Mutations in an antibody Fv designed against the molybdopterin synthase sulfur carrier subunit

Target, the sulfur carrier subunit from Pseudomonadota: MSIKVRYFASLKEIVGRSEEELDGQNALTVSEIWQKVNAGKPLPDNVLAAVNMDYVEFDHSVKDGDEVAFFPPVTGG

Starting Fv: VH: EVQLQESGPGLVKPSQSLSLTCTVTGYSITKVLAWNWLRQLPGNKLEWMGYIDKDGGTNYNPSLKRRISITRDTSKNQFFLQLNSVTTEDTATYYCARGLAPAPLASDYWGQGTSVTVSS VL: DIQMTQTTSSLSASLGDRVTISCRASQDIGDYLNWYQQKPDGTVKLLIYYASYLISGVPSRFSGSGSGTDYSLTISNLDQDDIATYFCQQTKSIPVTFGGGTKLEIK

Here is the predicted structure of the unmutated complex.
Amino acid sequence: MSIKVRYFASLKEIVGRSEEELDGQNALTVSEIWQKVNAGKPLPDNVLAAVNMDYVEFDHSVKDGDEVAFFPPVTGG
Amino acid sequence: EVQLQESGPGLVKPSQSLSLTCTVTGYSITKVLAWNWLRQLPGNKLEWMGYIDKDGGTNYNPSLKRRISITRDTSKNQFFLQLNSVTTEDTATYYCARGLAPAPLASDYWGQGTSVTVSS
Amino acid sequence: DIQMTQTTSSLSASLGDRVTISCRASQDIGDYLNWYQQKPDGTVKLLIYYASYLISGVPSRFSGSGSGTDYSLTISNLDQDDIATYFCQQTKSIPVTFGGGTKLEIK
């Protein structure tokens, strides 16, 4: 199985892609997923994460088969 | 398992304040990026009223002109709507809703809705 | 404010049909477009977010498409359970705004 990674809103433009898959890995955190799929580049300011549509902190453990989403905070307009 | 339920008076007199409670079960209100209040006016007109975020910050529809206040009580897992100086134009079904994590102004769980009539 | 227009307020179709509900924004909303289903009893469900992403548990016969100012919800193989009013919503800018709804009926 794999971990699906998706980028929403401005993150798509910053990263240059809307989604990707990471081959199954044990016990990676959301932070470690970002580093692995983005060649260790630092997170942009104020990026948030979700796993299977639930908001999580970046130390949250990701399981094989999970979907990880990166997205910007709510902008007030 | 996540459930939202609106509660409050169904009838409010003009010029008074409308106060509603959203009780959330199955999920902590401190973990969602936006908790929304919405209403459906006559003619199927859905209107977003505002949100309170996980840190207690708020943002309101400008059309409600500072008549609105959204607050929360994290110890009770509740958030609240107050709409001041109501008129008959505030007659609507009121909903509370949970923001979707990747798109926090989209709402994935809605309460059942509570009907509020503003009448003398 | 961004106005959302659903020009068809009511749509009648038969079981098994394919229907398309249209939504137009008054300006480019960059795929910040969501679709909701409201059942006759008033209950509301999110179907699609960011124009085309299906919420888990929503049947795959629902799909969203479009970009810029023009968006569509397509329901294939129409089922009795699909009798509802469908609303689009933009979340590009505050205030968040909804279309006027399209009521779907089975004839």
């Amino acid at each position: 199985m794999s971990i699906k990674v998706r980028y929403f809103a401005s993150l798509k433009e910053i990263v240059g892609r809307s989604e990707e898959e990471l081959d199954g890995q044990n016990a990676l955190t959301v932070s470690e997923i970002w580093q692995k799929v983005n060649a260790g580049k630092p997170l942009p300011d104020n990026v948030l994460a979700a796993v299977n549509m639930d908001y999580v902190e970046f130390d949250h453990s990701v399981k094989d088969g999970d979907e990880v989403a990166f997205f910007p905070p709510v902008t007030g307009g | 398992e996540v459930q939202l339920q609106e509660s409050g008076p169904g009838l409010v007199k003009p010029s008074q304040s409308l106060s509603l409670t959203c009780t959330v079960t199955g999920y902590s209100i401190t973990k969602v990026l936006a908790w929304n209040w919405l209403r459906q006016l006559p003619g199927n007109k859905l209107e977003w009223m505002g949100y309170i975020d996980k840190d207690g910050g708020t943002n309101y529809n400008p059309s409600l002109k500072r008549r609105i206040s959204i607050t929360r009580d994290t110890s009770k897992n509740q958030f609240f709507l107050q709409l001041n100086s109501v008129t008959t134009e505030d007659t609507a079904t009121y909903y509370c809703a949970r923001g979707l994590a990747p798109a926090p102004l989209a709402s994935d769980y809605w309460g059942q809705g509570t009907s509020v009539t503003v009448s003398s | 404010d961004i106005q959302m227009t659903q020009t068809t307020s009511s749509l009648s179709a038969s079981l098994g049909d394919r229907v398309t509900i249209s939504c137009r924004a008054s300006q480019d909303i960059g795929d910040y477009l969501n679709w909701y289903q409201q059942k006759p009893d008033g209950t509301v469900k999110l179907l699609i977010y960011y124009a085309s992403y299906l919420i888990s548990g929503v049947p795959s016969r629902f799909s969203g498409s479009g970009s810029g100012t023009d968006y569509s919800l397509t329901i294939s193989n129409l089922d009795q359970d699909d009798i509802a009013t469908y609303f689009c919503q933009q979340t590009k800018s505050i205030p968040v705004t909804f279309g006027g709804g399209t009521k779907l009926e089975i004839k």

Binder residues are marked VH or VL and numbered sequentially along each chain; unmarked residues belong to the target. The site combines a largely hydrophobic surface (Phe8, Ala9, Leu48, Phe71, Val74) with a loop carrying Met53, Asp54 and Tyr55. CDR-H3 lies across both, CDR-H1 reaches the loop and Leu48, and VL tyrosines meet Phe8 and Ala9. All structures and effects on binding described here are computed predictions, not laboratory measurements. Each mutant is compared with the baseline, the best design up to that point.

1. VH P102W + VH L105Y is far less likely to bind, by the model. In the starting design, VH Pro102 rests against Phe8, Met53 and Phe71, and VH Leu105 against Val74. The mutant cannot be placed reliably, so crowding by the larger rings is only an inference. The starting design remains the baseline.

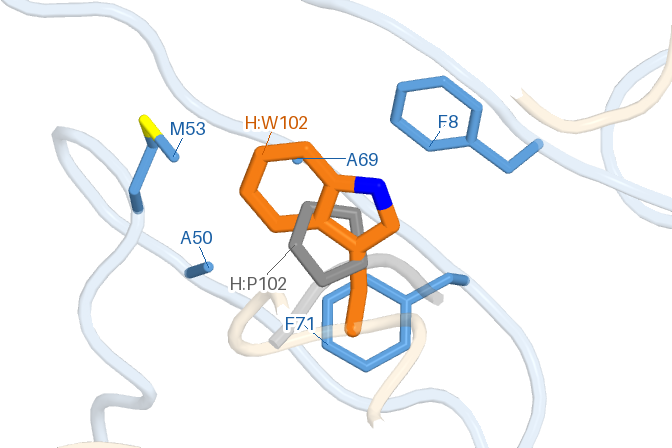
VH P102W near target Phe8, Met53 and Phe71, with the old side chain gray, the new one orange and target residues blue. Here and below, any dashes link polar atoms that lie close in one sampled model; a bond that most other predictions lack is treated as absent in the text.

2. VH R98N + VL I94S also makes binding far less likely in the model. Beforehand, VH Arg98 grazes Asp54 and VL Ile94 lies against Gly76; afterwards, the binding position is uncertain. Losing a positive charge near Asp54 or a hydrophobic group by the target's tail could be responsible.

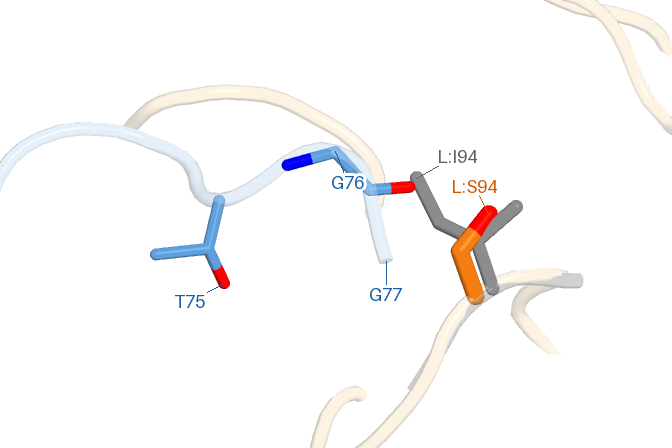
VL I94S laid onto the earlier design's pose, beside target Thr75, Gly76 and Gly77.

3. The model rates VH K31R + VH L100F more likely to bind. In CDR-H1, VH Lys31 only brushes Tyr55, whereas arginine forms a salt bridge with Asp54. VH Phe100 keeps leucine's contact with Met53, and aromatic rings generally pair well with methionine. VH Pro104 gains Phe71, while VH Leu33 loses Leu48, VH Tyr51 loses Val74 and VL Tyr49 loses Met53. Either mutation may supply the benefit, and both enter the baseline.

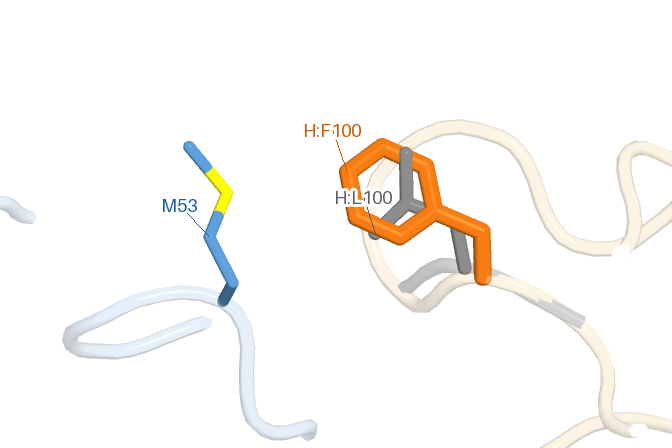
VH L100F beside target Met53.

4. With VH V32G + VL I55M, predicted binding becomes more likely. These positions, in CDR-H1 and CDR-L2, have no lasting target contact before or after, although VH Tyr51 regains Val74. Direct contacts do not explain the gain, which may reflect a change in loop shape. Both mutations are carried forward.

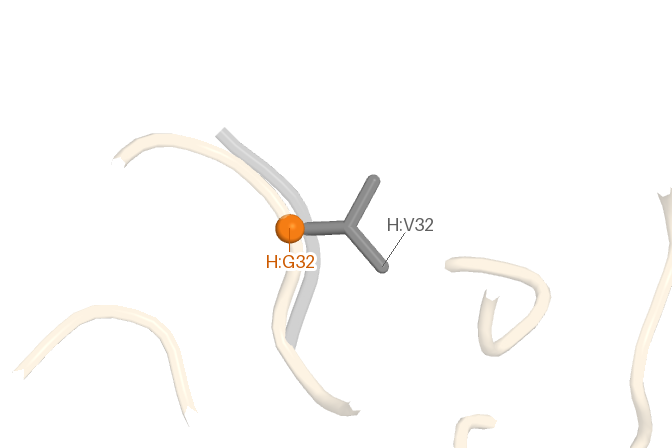
VH V32G, with no target residue close enough to draw.

5. VH R31K + VL D31K is far less likely to bind, by the model, and is discarded. VH Lys31 trades the Asp54 salt bridge for a faint touch on Tyr55, and VH Tyr27 loses its hydrogen bond to Asp54. A new salt bridge from VH Arg98 to Asp54 apparently does not compensate. VL position 31 makes no stable contact in either form, but its charge reversal may also matter.

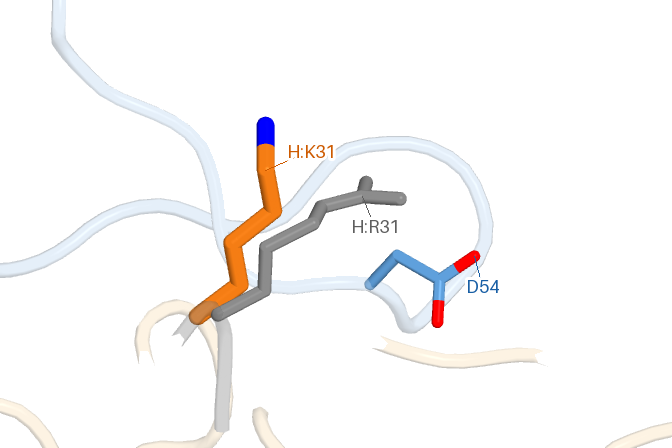
VH R31K beside target Asp54.

6. VH A34L + VL I94L raises the modelled likelihood of binding. In CDR-H1, VH Leu34 reaches Val74, which the shorter alanine does not. In CDR-L3, VL Leu94 gives up isoleucine's marginal contact with that valine. Added hydrophobic packing from VH is a plausible cause, though it is not tested alone. Both mutations join the baseline.

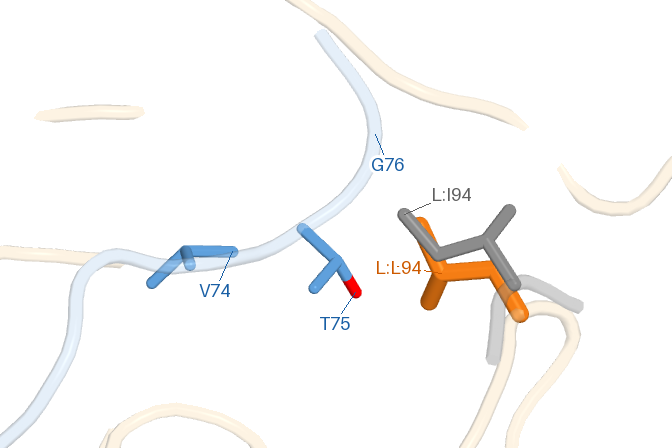
VL I94L with target Val74, Thr75 and Gly76.

7. VH D55N + VL I29V is about as likely to bind as the baseline, by the model. Neither the CDR-H2 nor the CDR-L1 position engages the target consistently, before or after. VL Leu94 picks up Gly76 without evident benefit, and the baseline stands.

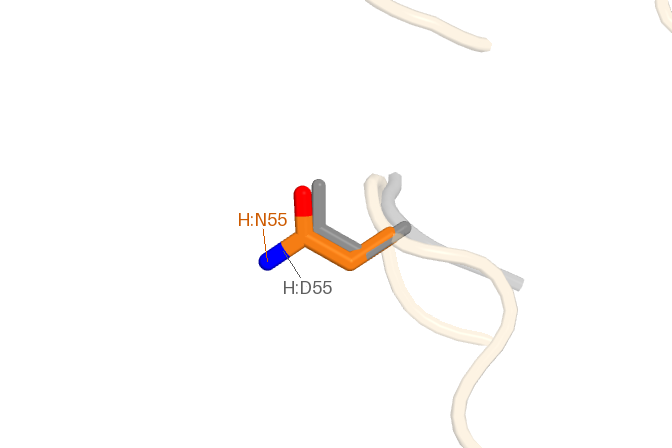
VH D55N, with no target residue within drawing range.

8. The model finds VH L33W + VH F100M less likely to bind. VH Trp33 keeps leucine's contacts with Leu48 and Tyr55 but exchanges Phe71 for Pro73 and Val74. VH Met100 only skims Met53 and Tyr55, where phenylalanine sits firmly on Met53. VH Tyr27 loses packing with Asp54, and VH Lys54 with Tyr55. These losses seem to outweigh a new hydrogen bond from VH Arg31 to the Tyr55 backbone and renewed contact between VL Tyr49 and Met53. Neither mutation is kept.

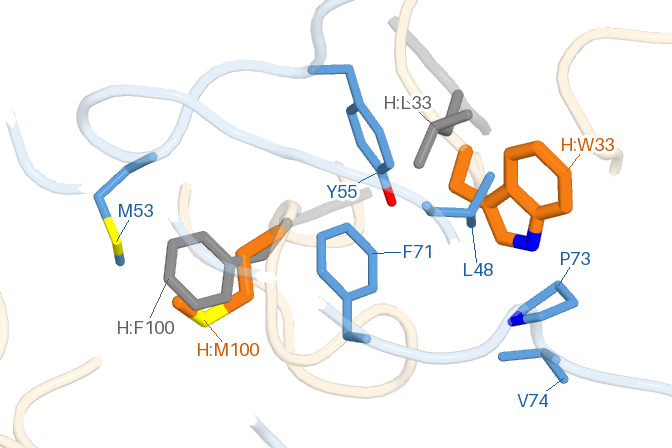
VH L33W + VH F100M among target Leu48, Met53, Tyr55, Phe71, Pro73 and Val74.

9. For VL Y50T + VL Y53W, binding is predicted to be far less likely. Both CDR-L2 tyrosines lie against Phe8, and VL Tyr50 also covers Ala9. VL Thr50 scarcely reaches Phe8 and Lys12, while VL Trp53 rests on Arg6 instead. Stripping the aromatic cover from Phe8 probably accounts for the drop, and the baseline is retained.

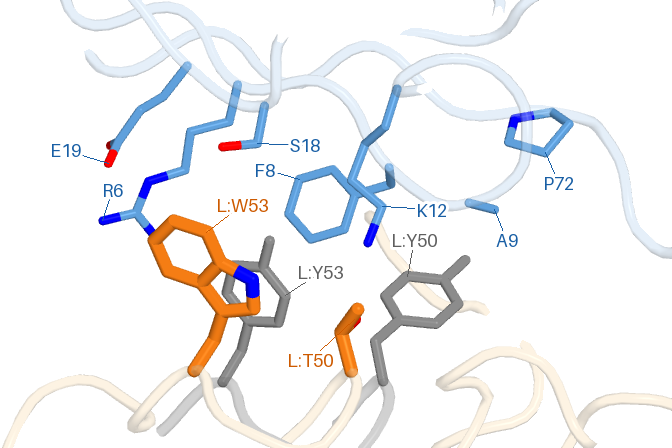
VL Y50T + VL Y53W near target Arg6, Phe8, Ala9 and Lys12.

10. VH R31N + VH R98N sharply lowers the modelled likelihood of binding and is dropped. VH Asn31 loses the Asp54 salt bridge and merely brushes Tyr55, while VH Asn98 loses arginine's light touch on Asp54. VH Tyr27 also stops packing and hydrogen bonding there. Short, neutral side chains appear to be poor substitutes around this carboxylate.

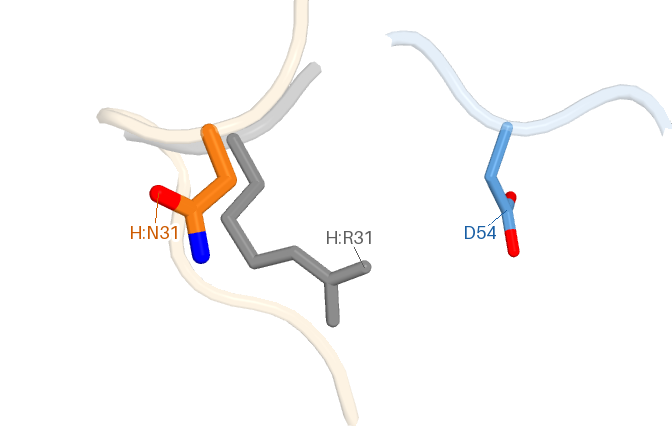
VH R31N beside target Asp54.

11. By the model, VH K54R + VH R98Y is far less likely to bind. In CDR-H2, VH Lys54 lies against Tyr55, but arginine only grazes Tyr55 and Glu57. VH Tyr98 lightly touches Tyr55 in place of Asp54. VH Ala101 gains a backbone hydrogen bond to Tyr55, and VH Leu33 loses Phe71. Looser packing and less positive charge near Asp54 may both contribute. The baseline is unchanged.

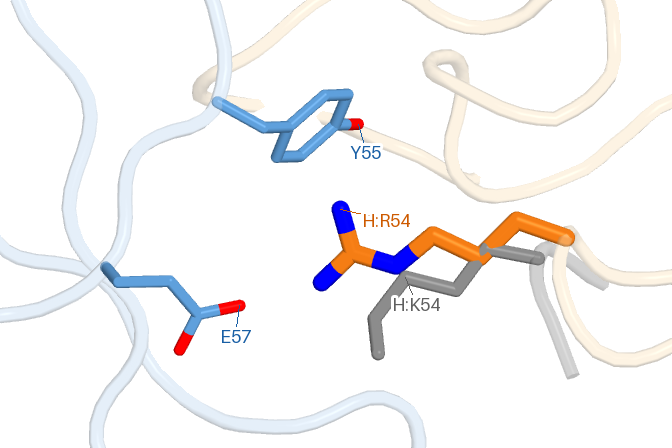
VH K54R with target Tyr55 and Glu57.

12. VH P102W + VH P104V leaves the Fv far less likely to bind in the model and is set aside. In the baseline, VH Pro102 contacts Phe8 and Met53, and VH Pro104 contacts Phe71 and Val74. No dependable arrangement emerges for the mutant. Because proline restricts the backbone, these residues may shape CDR-H3 as well as provide packing.

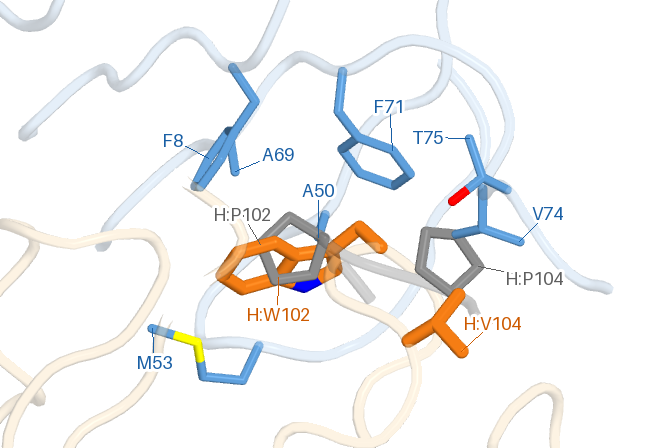
VH P102W + VH P104V near target Phe8, Met53, Phe71 and Val74.

13. Predicted binding is far less likely with VH L33Y + VH P102A. The Fv shifts, and VH Tyr33 leaves leucine's partners Leu48, Tyr55 and Phe71 for Asn52 and Asp54, hydrogen bonding to the Asn52 backbone. VH Ala102 loses Phe8 but contacts Met53, Tyr55 and Phe71, with a backbone hydrogen bond to Met53. VL Tyr49 gains Met53 and VL Tyr50 bonds to the Ala9 backbone, yet VH Lys54 and VH Ala101 lose Tyr55, and VH Pro104 loses Val74. The new hydrogen bonds apparently cannot replace the original fit, so the baseline holds.

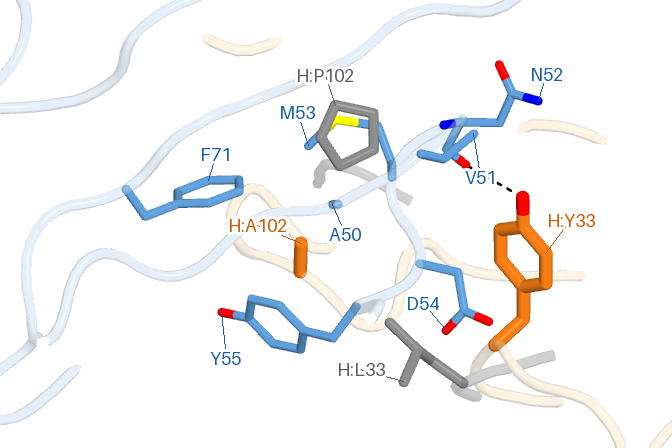
VH L33Y + VH P102A, with the old binder laid onto the new pose, near target Asn52, Met53, Asp54, Tyr55 and Phe71.

14. The model judges VH L33P + VL Y49D far less likely to bind. The mutations remove VH Leu33 from Leu48, Tyr55 and Phe71, and the framework residue VL Tyr49 from Phe8. The new contacts cannot be established. Proline may distort CDR-H1, and aspartate is a poor partner for a phenyl ring. Neither is adopted.

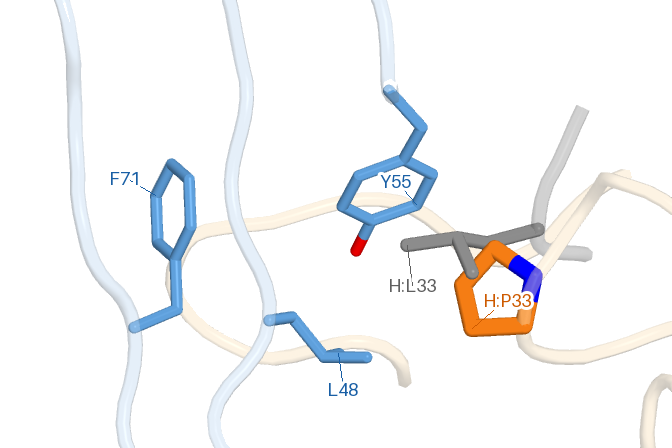
VH L33P with target Leu48, Tyr55 and Phe71.

15. VL Y32P + VL Y53T is less likely to bind, by the model, and is not kept. In CDR-L1, VL Pro32 loses tyrosine's contact with Ala9, while VL Thr53 leaves Phe8 and just reaches Arg6. A new salt bridge between VL Asp31 and Lys12 seems insufficient to offset the missing rings.

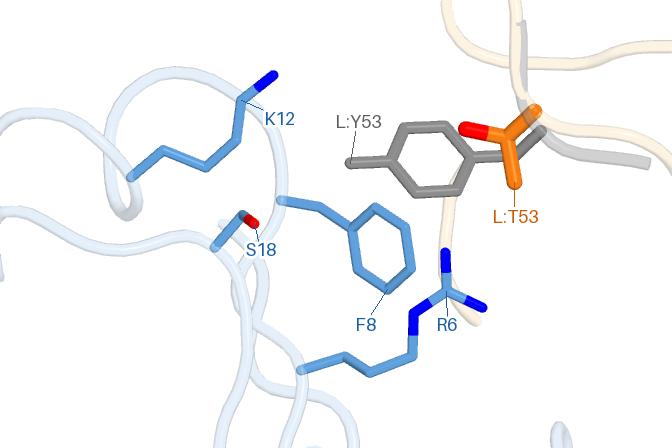
VL Y53T near target Arg6, Phe8, Lys12 and Ser18.

The best design is mutant 6, which carries VH K31R + V32G + A34L + L100F and VL I55M + I94L. The model rates it far more likely to bind than the starting Fv, with moderate confidence in the interface.

Final Fv: VH: EVQLQESGPGLVKPSQSLSLTCTVTGYSITRGLLWNWLRQLPGNKLEWMGYIDKDGGTNYNPSLKRRISITRDTSKNQFFLQLNSVTTEDTATYYCARGFAPAPLASDYWGQGTSVTVSS VL: DIQMTQTTSSLSASLGDRVTISCRASQDIGDYLNWYQQKPDGTVKLLIYYASYLMSGVPSRFSGSGSGTDYSLTISNLDQDDIATYFCQQTKSLPVTFGGGTKLEIK

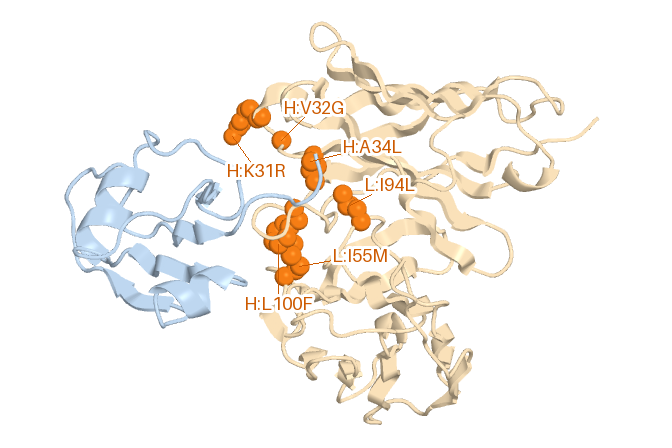
The final complex, with the target pale blue, the binder pale orange and side chains that differ from the start as orange spheres.

Against this target, the predictions favor broad nonpolar packing with a polar anchor at Asp54. That anchor consists of a salt bridge from VH Arg31 and a hydrogen bond from VH Tyr27, with VH Arg98 nearby. Phe8 and Ala9 are best covered by aromatic rings, here VL Tyr32, VL Tyr49, VL Tyr50 and VL Tyr53. Met53 takes VH Phe100, and Tyr55 takes VH Lys54 and VH Ala101. Elsewhere, aliphatic side chains are favored: VH Leu33 on Leu48, Tyr55 and Phe71, VH Leu34 and VH Leu105 on Val74, and the compact VH Pro102 and VH Pro104 across the hydrophobic surface.

The predictions disfavor replacing those prolines or VH Leu33, removing the arginines near Asp54, and exchanging the VL tyrosines for small or charged residues, even when new polar contacts appear. Since every mutant carries a pair of mutations, the preference at any single position remains an inference.